# A nanobody against a helix of a bacterial VOC family protein

A glutamine stands among alanines on one helix of our target, a VOC family protein from bacteria. Its side chain can give and accept hydrogen bonds, while the alanines offer only methyl groups. What should a nanobody set against such a surface?

The target: MDPRPALAIGHVSLRVSDVARAAAFYEALGLRPVMKSPGLAICELRGGTHLMLFRARGTPRKGPVRSFDFMVDDVEAFRAQLAAAGLAPADLRDDARGGHRYFEVTDPDGHALTVFSSHTSGRPV

The starting nanobody: EVQLVESGGGLVQAGGSLRLFCAASGFTVSEYIIAWLRQAPGKRREWVALISSKGIIDYADSVKDRFTISRDNAKNTVSLQMNSLKPEDTAIYFCARVENAKITLWGQGTQVTVSS

Backbone model:
């Protein structure tokens, strides 16, 4: 039996210009909405981590999100699903340092989210 | 039985054209995401093109403007027209069905070889 660690990441966050629009994007990406209000939306990831979408006072910073990333079981099929939904994911790339394949997908405010393959040798994460 | 069968591969000179076909049996191709992938010797498998049930189409940057994916619902097939072929397009080409962020069905593949 291989016990899991007790700790998990509980929350990650982004500042967004329009909470409802951002929540719709992350729902289309596959996160589960659990709360929506004018100033805050909470979307759930696999494993119970919450993505907090806070309304920004000014223009949110564009570019790569450095504070967190996503991981999926099958990065190729997930990318295909996003492309088929019209979310315009970038091409897959290799991360030689980490042994991952990954792609970026950009939200309505210009946040570039990175989606990685897992290190689990094909086991689900 | 549910299957995908590729055909139309072969040897062609650089600058030439080929058309690949992906025939589905046991399911209706227009109800799924159908994709073309390719794998060259010693390289990772890569996405080439896809068509969704709603008709959304996406291409890898390396083939955009040279390849065209299309669907024939009457024949239950998806095809890939490949123009202006380059030696780097040499690979085994597979069609695949995608559901729920997984590839749920693969074809056997068809070899495309582009000579210089």
């Amino acid at each position: 039996m291989d016990p899991r660690p007790a700790l998990a990441i509980g929350h990650v966050s982004l500042r967004v210009s329009d909470v409802a629009r951002a929540a719709a994007f992350y729902e289309a990406l596959g996160l589960r909405p659990v709360m929506k209000s004018p100033g805050l939306a909470i979307c759930e990831l696999r494993g119970g981590t919450h993505l907090m979408l806070f309304r920004a006072r000014g223009t949110p910073r564009k570019g790569p999100v450095r504070s967190f990333d996503f991981m999926v079981d099958d990065v190729e099929a997930f990318r295909a699903q996003l492309a088929a939904a019209g979310l315009a994911p970038a091409d897959l790339r290799d991360d030689a340092r980490g042994g991952h394949r990954y792609f970026e997908v950009t939200d309505p405010d210009g946040h570039a989210l990175t989606v990685f393959s897992s290190h689990t040798s094909g086991r689900p994460v | 039985e549910v299957q995908l069968v590729e055909s139309g591969g072969g040897l062609v000179q650089a600058g030439g054209s080929l058309r690949l076909f992906c025939a589905a049996s046991g399911f209706t191709v227009s109800e799924y995401i159908i994709a073309w992938l390719r794998q060259a010797p010693g390289k990772r498998r890569e996405w080439v093109a896809l068509i969704s049930s709603k008709g959304i189409i996406d291409y890898a940057d390396s083939v955009k403007d040279r390849f065209t994916i299309s669907r024939d619902n009457a024949k239950n097939t998806v095809s890939l027209q490949m123009n202006s072929l380059k030696p780097e397009d040499t690979a085994i080409y597979f069609c695949a069905r995608v559901e729920n962020a997984k590839i749920t069905l693969w074809g056997q593949g068809t070899q495309v070889t582009v000579s210089s």

Every structure here is a computed prediction, and every outcome is a computed assessment of its interface, not a measurement. Residues are numbered sequentially along each chain, not by an antibody scheme. Each step makes replacements in the incumbent, the best binder so far, and is compared with it.

## CDR2 and CDR3 along the helix

Step 1. The binder's Leu50 rests on target Ala80 and Ala84, Ser53 has no steady contact, and Asp58 forms a salt bridge with target Arg79 and touches Ala83. What follows from changing leucine 50 to valine, serine 53 to asparagine and aspartate 58 to leucine?

Prediction: the set is harmful. No reliable pose emerges, so there are no new contacts to explain why.

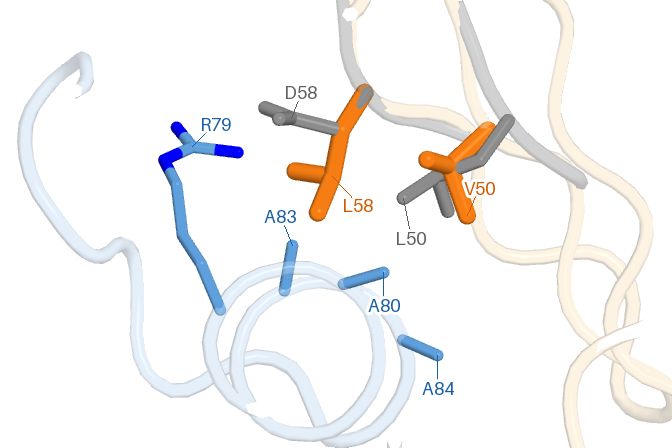
Leucine 50 to valine and aspartate 58 to leucine, overlaid on the earlier pose near Arg79, Ala80, Ala83 and Ala84, with old side chains gray, new ones orange and target residues blue. Only one of the repeated predictions is pictured each time, with dashes for its possible hydrogen bonds; the discussion ignores those that don't recur across predictions.

Step 2. The binder's Ala101 touches target Phe78, and a backbone hydrogen bond links it to Gln81, the helix's glutamine. What if we change alanine 101 to glycine, leucine 50 to methionine and aspartate 58 to glutamate?

Prediction: binding is severely impaired, and the pose is uncertain. Glutamate keeps the charge, so charge alone seems insufficient. Glycine may also loosen CDR3.

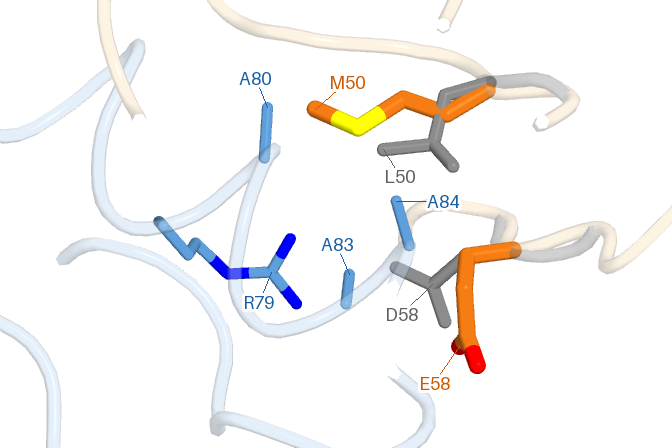
Leucine 50 to methionine and aspartate 58 to glutamate, overlaid on the earlier pose beside target Arg79, Ala80, Ala83 and Ala84.

Step 3. The binder's Ile56 lies against target Ala84 and Ala85. How do isoleucine 56 to phenylalanine, aspartate 58 to phenylalanine and alanine 101 to leucine fare?

Prediction: they are very harmful, leaving no dependable pose. Their combined bulk may hold the binder off the helix.

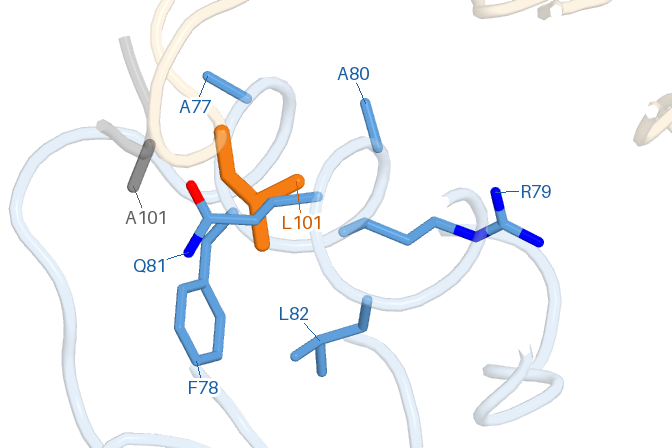
Alanine 101 to leucine, overlaid on the earlier pose near target Phe78, Gln81 and Leu82.

Step 4. The binder's Ile103 grazes target Asp74 and Ala77. What about isoleucine 103 to alanine, with leucine 50 to phenylalanine and aspartate 58 to glutamate?

Prediction: binding suffers greatly, and the binder cannot be placed reliably. A ring at 50 could crowd the alanines, though any of these replacements may be responsible.

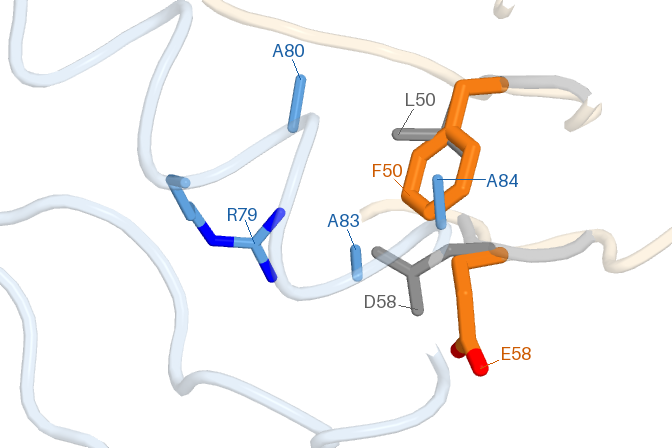
Leucine 50 to phenylalanine and aspartate 58 to glutamate, overlaid on the earlier pose by target Arg79, Ala80 and Ala84.

Step 5. The binder's Val98 sits against target Ala77. What do we expect from valine 98 to isoleucine, leucine 50 to tyrosine and aspartate 58 to tyrosine?

Prediction: the combination impairs binding. The pose is again unresolved, so crowding by the rings is only a guess.

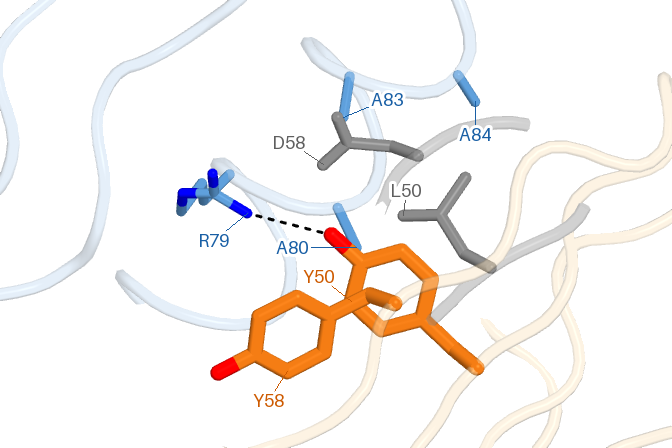
Leucine 50 to tyrosine and aspartate 58 to tyrosine, near target Arg79, Ala80, Ala83 and Ala84.

Step 6. Binder positions 50, 58 and 98 still face the alanines and Arg79 as before. What comes of leucine 50 to valine, aspartate 58 to leucine and valine 98 to serine?

Prediction: binding improves, and this design becomes the incumbent. The pose shifts. Val50 touches target Ala84, Leu58 covers Ala80, Ala83 and Ala84, and Ser98 hydrogen-bonds to Gln81. The binder's Ile33, Trp47 and Asn100 gain contact with target Ala85, Ala77 and Glu27, respectively. The salt bridge to Arg79 goes, as does one between binder Arg44 and target Asp94, but Arg44 also leaves the like-charged target Arg101.

Step 1 shares the valine and leucine, which suggests that Ser98 matters, perhaps by anchoring the glutamine. Step 1 also alters position 53, however, so the serine is not isolated.

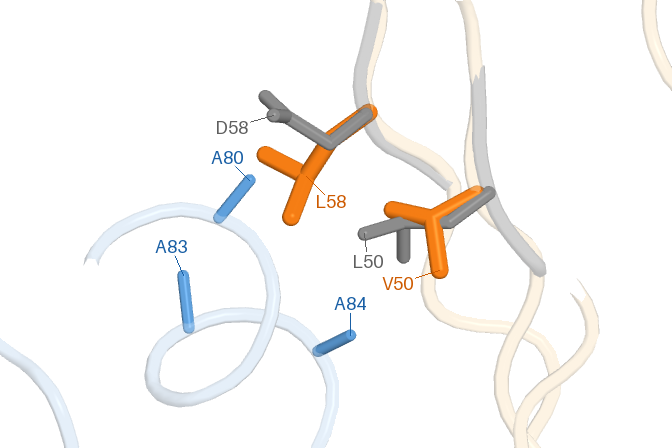
Aspartate 58 to leucine and leucine 50 to valine, with the old binder overlaid on the new pose at target Ala80, Ala83 and Ala84.

## The flanking loops, CDR3 and CDR1

Step 7. The binder's Lys102 only brushes target Gly30 and Gln81. Does changing lysine 102 to threonine matter?

Prediction: it is helpful, and the incumbent now carries it. Thr102 brushes the same residues, so the contacts do not explain the gain.

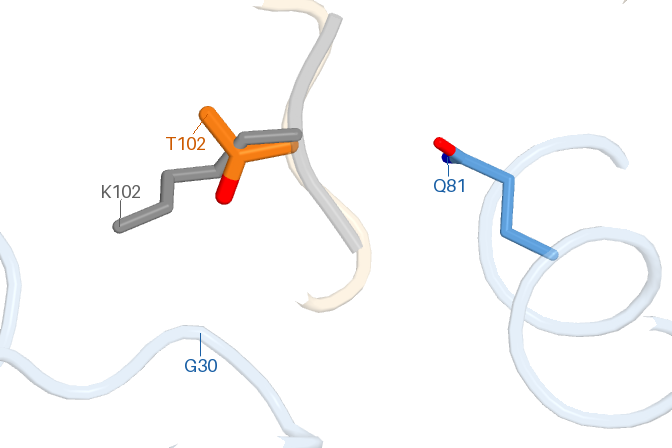
Lysine 102 to threonine, beside target Gly30 and Gln81.

Step 8. In CDR1, the binder's Ile33 lies on target Ala84 and Ala85. What is the effect of isoleucine 33 to glycine?

Prediction: this replacement alone is very harmful, and no trustworthy pose remains. Isoleucine probably supplies a hydrophobic cover for the helix end that glycine cannot.

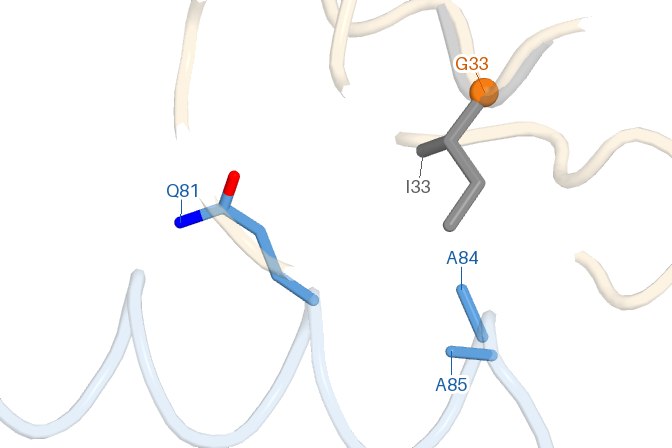
Isoleucine 33 to glycine, overlaid on the earlier pose near target Gln81, Ala84 and Ala85.

Step 9. The binder's Leu58 covers the alanines, and Ile103 grazes target Gln81. Its Asn100 touches target Glu27 and Ala28 and shares a backbone hydrogen bond with Gly30. How about leucine 58 to proline, asparagine 100 to tyrosine and isoleucine 103 to leucine?

Prediction: binding is badly impaired, with no clear pose. Proline may strain the backbone, or tyrosine may fit poorly beside Ala28.

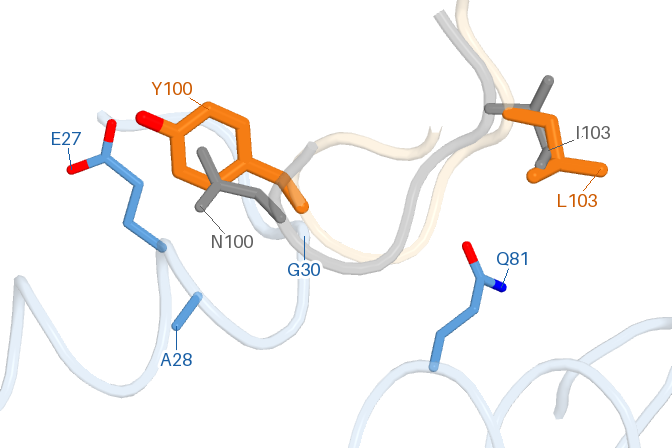
Asparagine 100 to tyrosine and isoleucine 103 to leucine, overlaid on the earlier pose by target Glu27, Ala28, Gly30 and Gln81.

## Around the target's Gln81 and Ala84

Step 10. The binder's Ser52 rests on target Ala84, Ser53 has no lasting partner, and Ile103 scarcely reaches Gln81. What happens with serine 52 to glycine, serine 53 to asparagine and isoleucine 103 to tyrosine?

Prediction: together they improve binding and join the incumbent. Tyr103 lies against Gln81, while Gly52 and Asn53 just skim Ala84. Val50 gains target Ala80, and binder Asp61 makes a backbone hydrogen bond with target Glu76 despite their like charges. Asn100 loses its bond to Gly30. A flat ring can suit a glutamine's planar amide, but no replacement here can take sole credit.

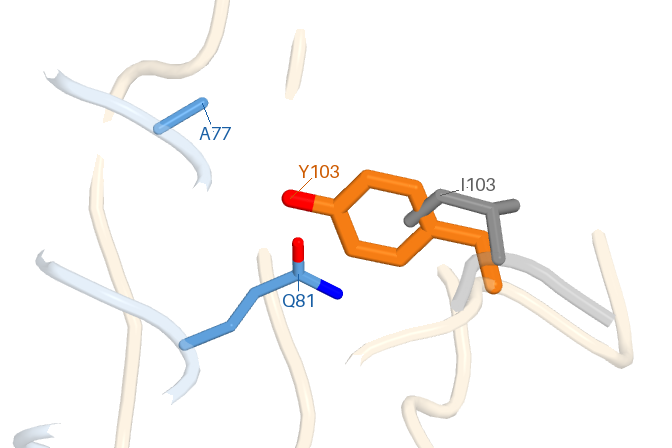
Isoleucine 103 to tyrosine, near target Ala77 and Gln81.

Step 11. The binder's Ile33 and Val50 span target Ala80, Ala84 and Ala85, and Ser98 bonds to Gln81. Where do isoleucine 33 to threonine, valine 50 to leucine and serine 98 to glycine lead?

Prediction: the harm is large, and the pose becomes uncertain. Losing the serine hydroxyl and making position 33 polar are both plausible causes.

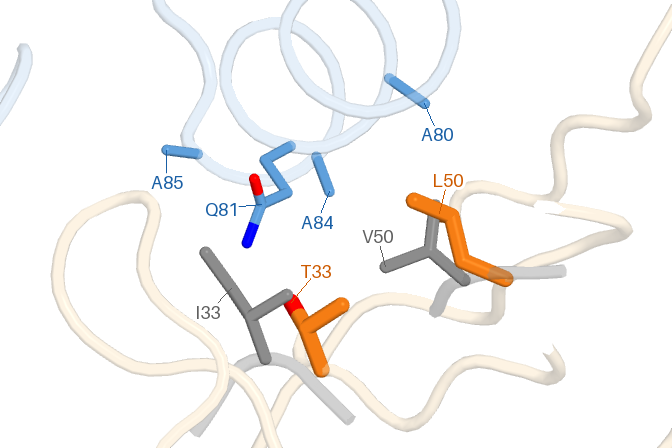
Valine 50 to leucine and isoleucine 33 to threonine, by target Ala80, Gln81, Ala84 and Ala85.

Step 12. The binder's Ala101 now nestles against target Leu29 and Phe78, keeping its backbone bond with Gln81. Its Asn53 skims Ala84, and Thr102 skims Gln81. What of asparagine 53 to methionine, alanine 101 to leucine and threonine 102 to tyrosine?

Prediction: they strongly impair binding. Met53 and Tyr102 hardly touch the target. Leu101 adds contact with target Gln81 and Leu82 but lacks the backbone bond, and Asn100 leaves Glu27 and Ala28. The larger side chain may push the loop out of position.

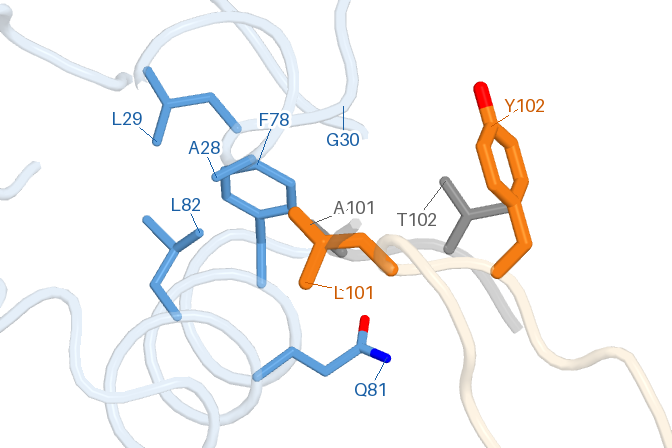
Alanine 101 to leucine and threonine 102 to tyrosine, among target Leu29, Gly30, Phe78, Gln81 and Leu82.

Step 13. The binder's Leu58 currently touches target Ala80 and Ala83. What does leucine 58 to proline do by itself?

Prediction: it is harmful. Pro58 keeps only Ala80. Binder Lys54 gains target Ala85 and Gly86, but Val50 loses Ala80, Ile56 loses Ala84, and Asp61 loses its bond to Glu76. The short, rigid proline seems to change how CDR2 sits.

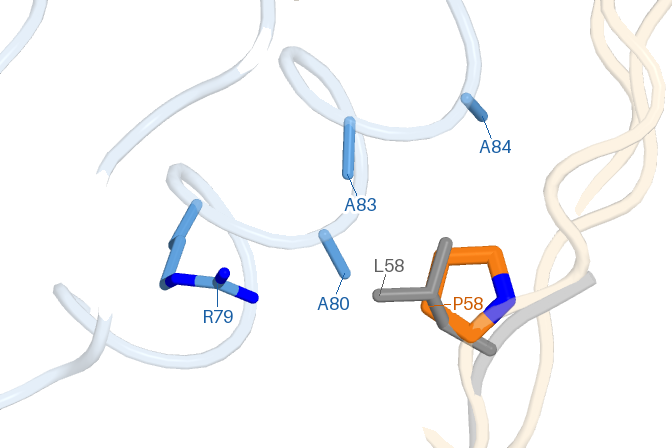
Leucine 58 to proline, beside target Arg79, Ala80, Ala83 and Ala84.

Step 14. The binder's Ile33 and Ile56 cover target Ala83 through Ala85, and Asn100 meets Glu27 and Ala28. How does the interface respond to isoleucine 33 to threonine, isoleucine 56 to threonine and asparagine 100 to glycine?

Prediction: binding is greatly impaired. Thr33 and Gly100 make only glancing contact, and Thr56 keeps just Ala84. Ala101 gains a backbone bond with target Ala28, but Leu58 loses Ala83 and Ser98 releases Gln81. These smaller side chains probably leave the surface poorly covered.

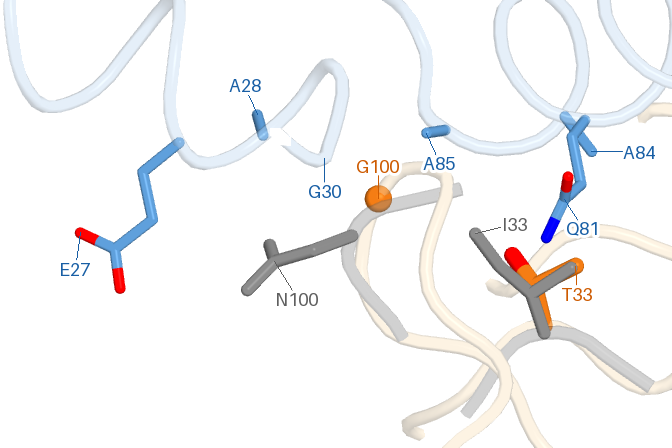
Asparagine 100 to glycine and isoleucine 33 to threonine, near target Glu27, Ala28, Ala84 and Ala85.

Step 15. The binder's Gly52 and Asn53 graze target Ala84, while Ser98 holds Gln81. What results from glycine 52 to lysine, asparagine 53 to phenylalanine and serine 98 to aspartate?

Prediction: the trio is very harmful, and no credible pose is found. Burying new charges against a mostly nonpolar helix could be costly.

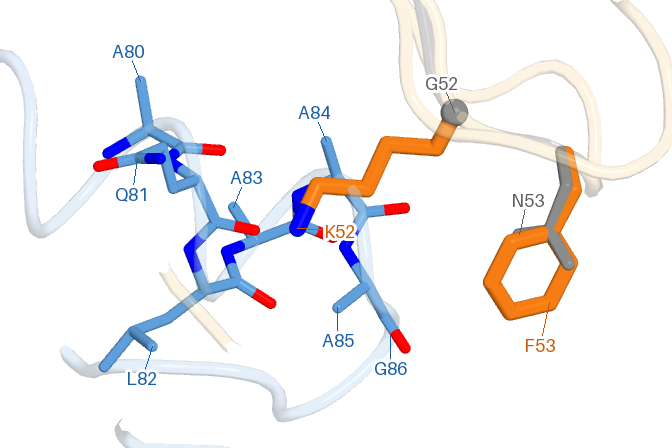
Glycine 52 to lysine and asparagine 53 to phenylalanine, overlaid on the earlier pose along target Ala80 to Gly86.

Step 16. Return to the binder's Ala101, beside target Leu29, Phe78 and Gln81. How does alanine 101 to histidine fare alone?

Prediction: it severely impairs binding. His101 bonds to the backbone of target Ala28 and adds packing on Gln81 and Leu82, while Tyr103 gains a hydrogen bond to Gln81. Yet position 101 loses its own backbone bond with Gln81, Asn100 leaves Glu27, and Asp61 leaves Glu76. As with leucine, extra contacts seem to cost the loop its fit.

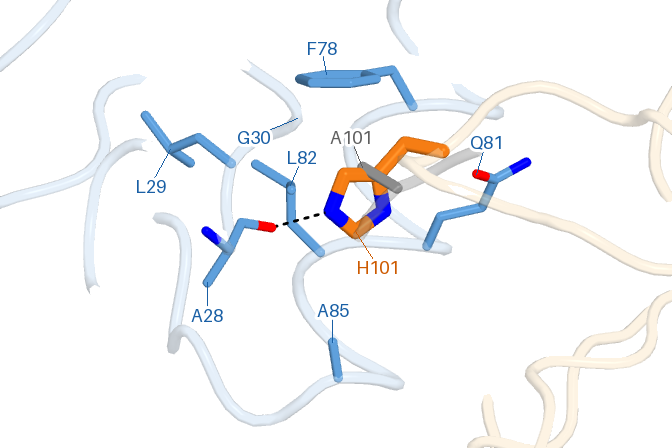
Alanine 101 to histidine, among target Ala28, Leu29, Phe78, Gln81 and Leu82.

Step 17. The binder's Leu58 rests on target Ala80 and Ala83, Asn100 on Glu27 and Ala28, and Tyr103 on Gln81. What about leucine 58 to isoleucine, asparagine 100 to tyrosine and tyrosine 103 to leucine?

Prediction: the set is very harmful. Ile58 adds Ala84 and Leu103 still touches Gln81, but Tyr100 trades its partners for Gly30. Ala101 loses Leu29, and Asp61 loses Glu76. A displaced CDR3 tip may be the cause.

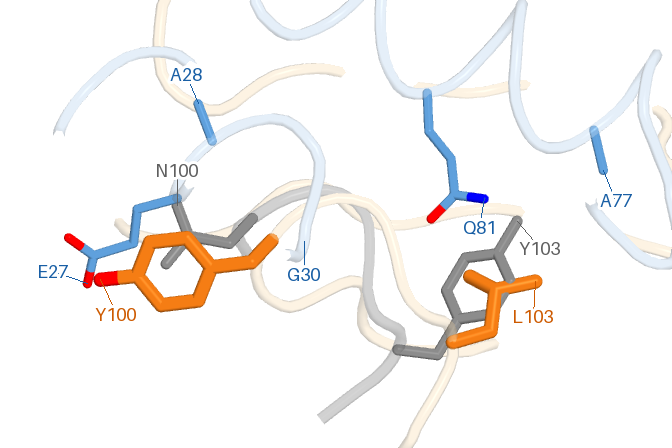
Asparagine 100 to tyrosine and tyrosine 103 to leucine, near target Glu27, Ala28, Gly30 and Gln81.

Step 18. The binder's Ile33, Val50 and Gly52 gather around target Ala84. What follows from isoleucine 33 to valine, valine 50 to tyrosine and glycine 52 to tyrosine?

Prediction: binding is heavily impaired, and the pose cannot be settled. The rings likely need more room than this close approach allows.

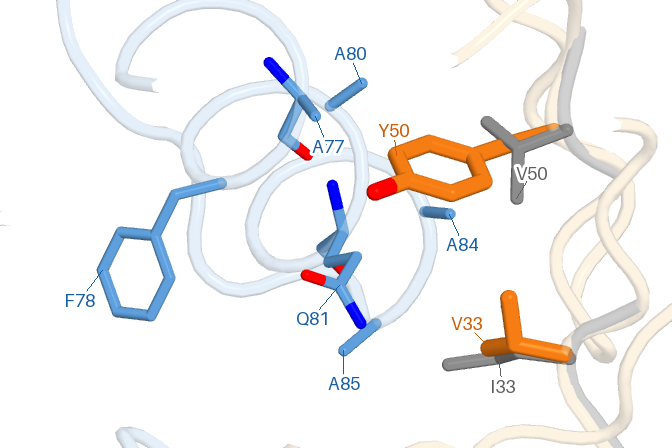
Isoleucine 33 to valine and valine 50 to tyrosine, overlaid on the earlier pose near target Ala80, Gln81, Ala84 and Ala85.

## The whole interface

The best design combines steps 6, 7 and 10. It has a confidently modelled interface and is predicted to bind far better than the start.

Its sequence: EVQLVESGGGLVQAGGSLRLFCAASGFTVSEYIIAWLRQAPGKRREWVAVIGNKGIILYADSVKDRFTISRDNAKNTVSLQMNSLKPEDTAIYFCARSENATYTLWGQGTQVTVSS

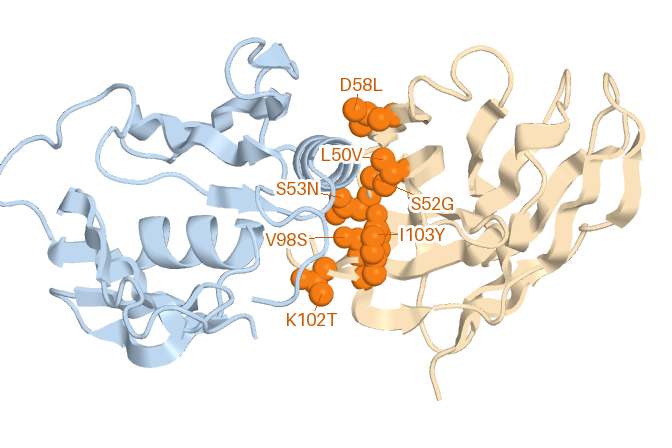
The final complex, with the target pale blue, the binder pale orange and side chains that differ from the start as orange spheres.

What does this target want? The predictions favor aliphatic side chains over its alanines, at binder Ile33, Val50, Ile56 and Leu58, with framework Trp47 against target Glu76, Ala77 and Ala80. Around target Gln81 they favor the hydroxyl of Ser98, the ring of Tyr103 and a small Ala101 that keeps its backbone bond while touching target Leu29 and Phe78. Binder Asn100 meets target Glu27 and Ala28, and threonine is preferred to lysine at binder position 102.

Single replacements in the binder argue against glycine at 33, proline at 58 and histidine at 101. Combined replacements argue, less certainly, against rings at 50, 52 and 100, threonine at 33, and new charges facing the helix. In these models, a close fit along the alanines and around the glutamine appears to matter more than salt bridges or added bulk.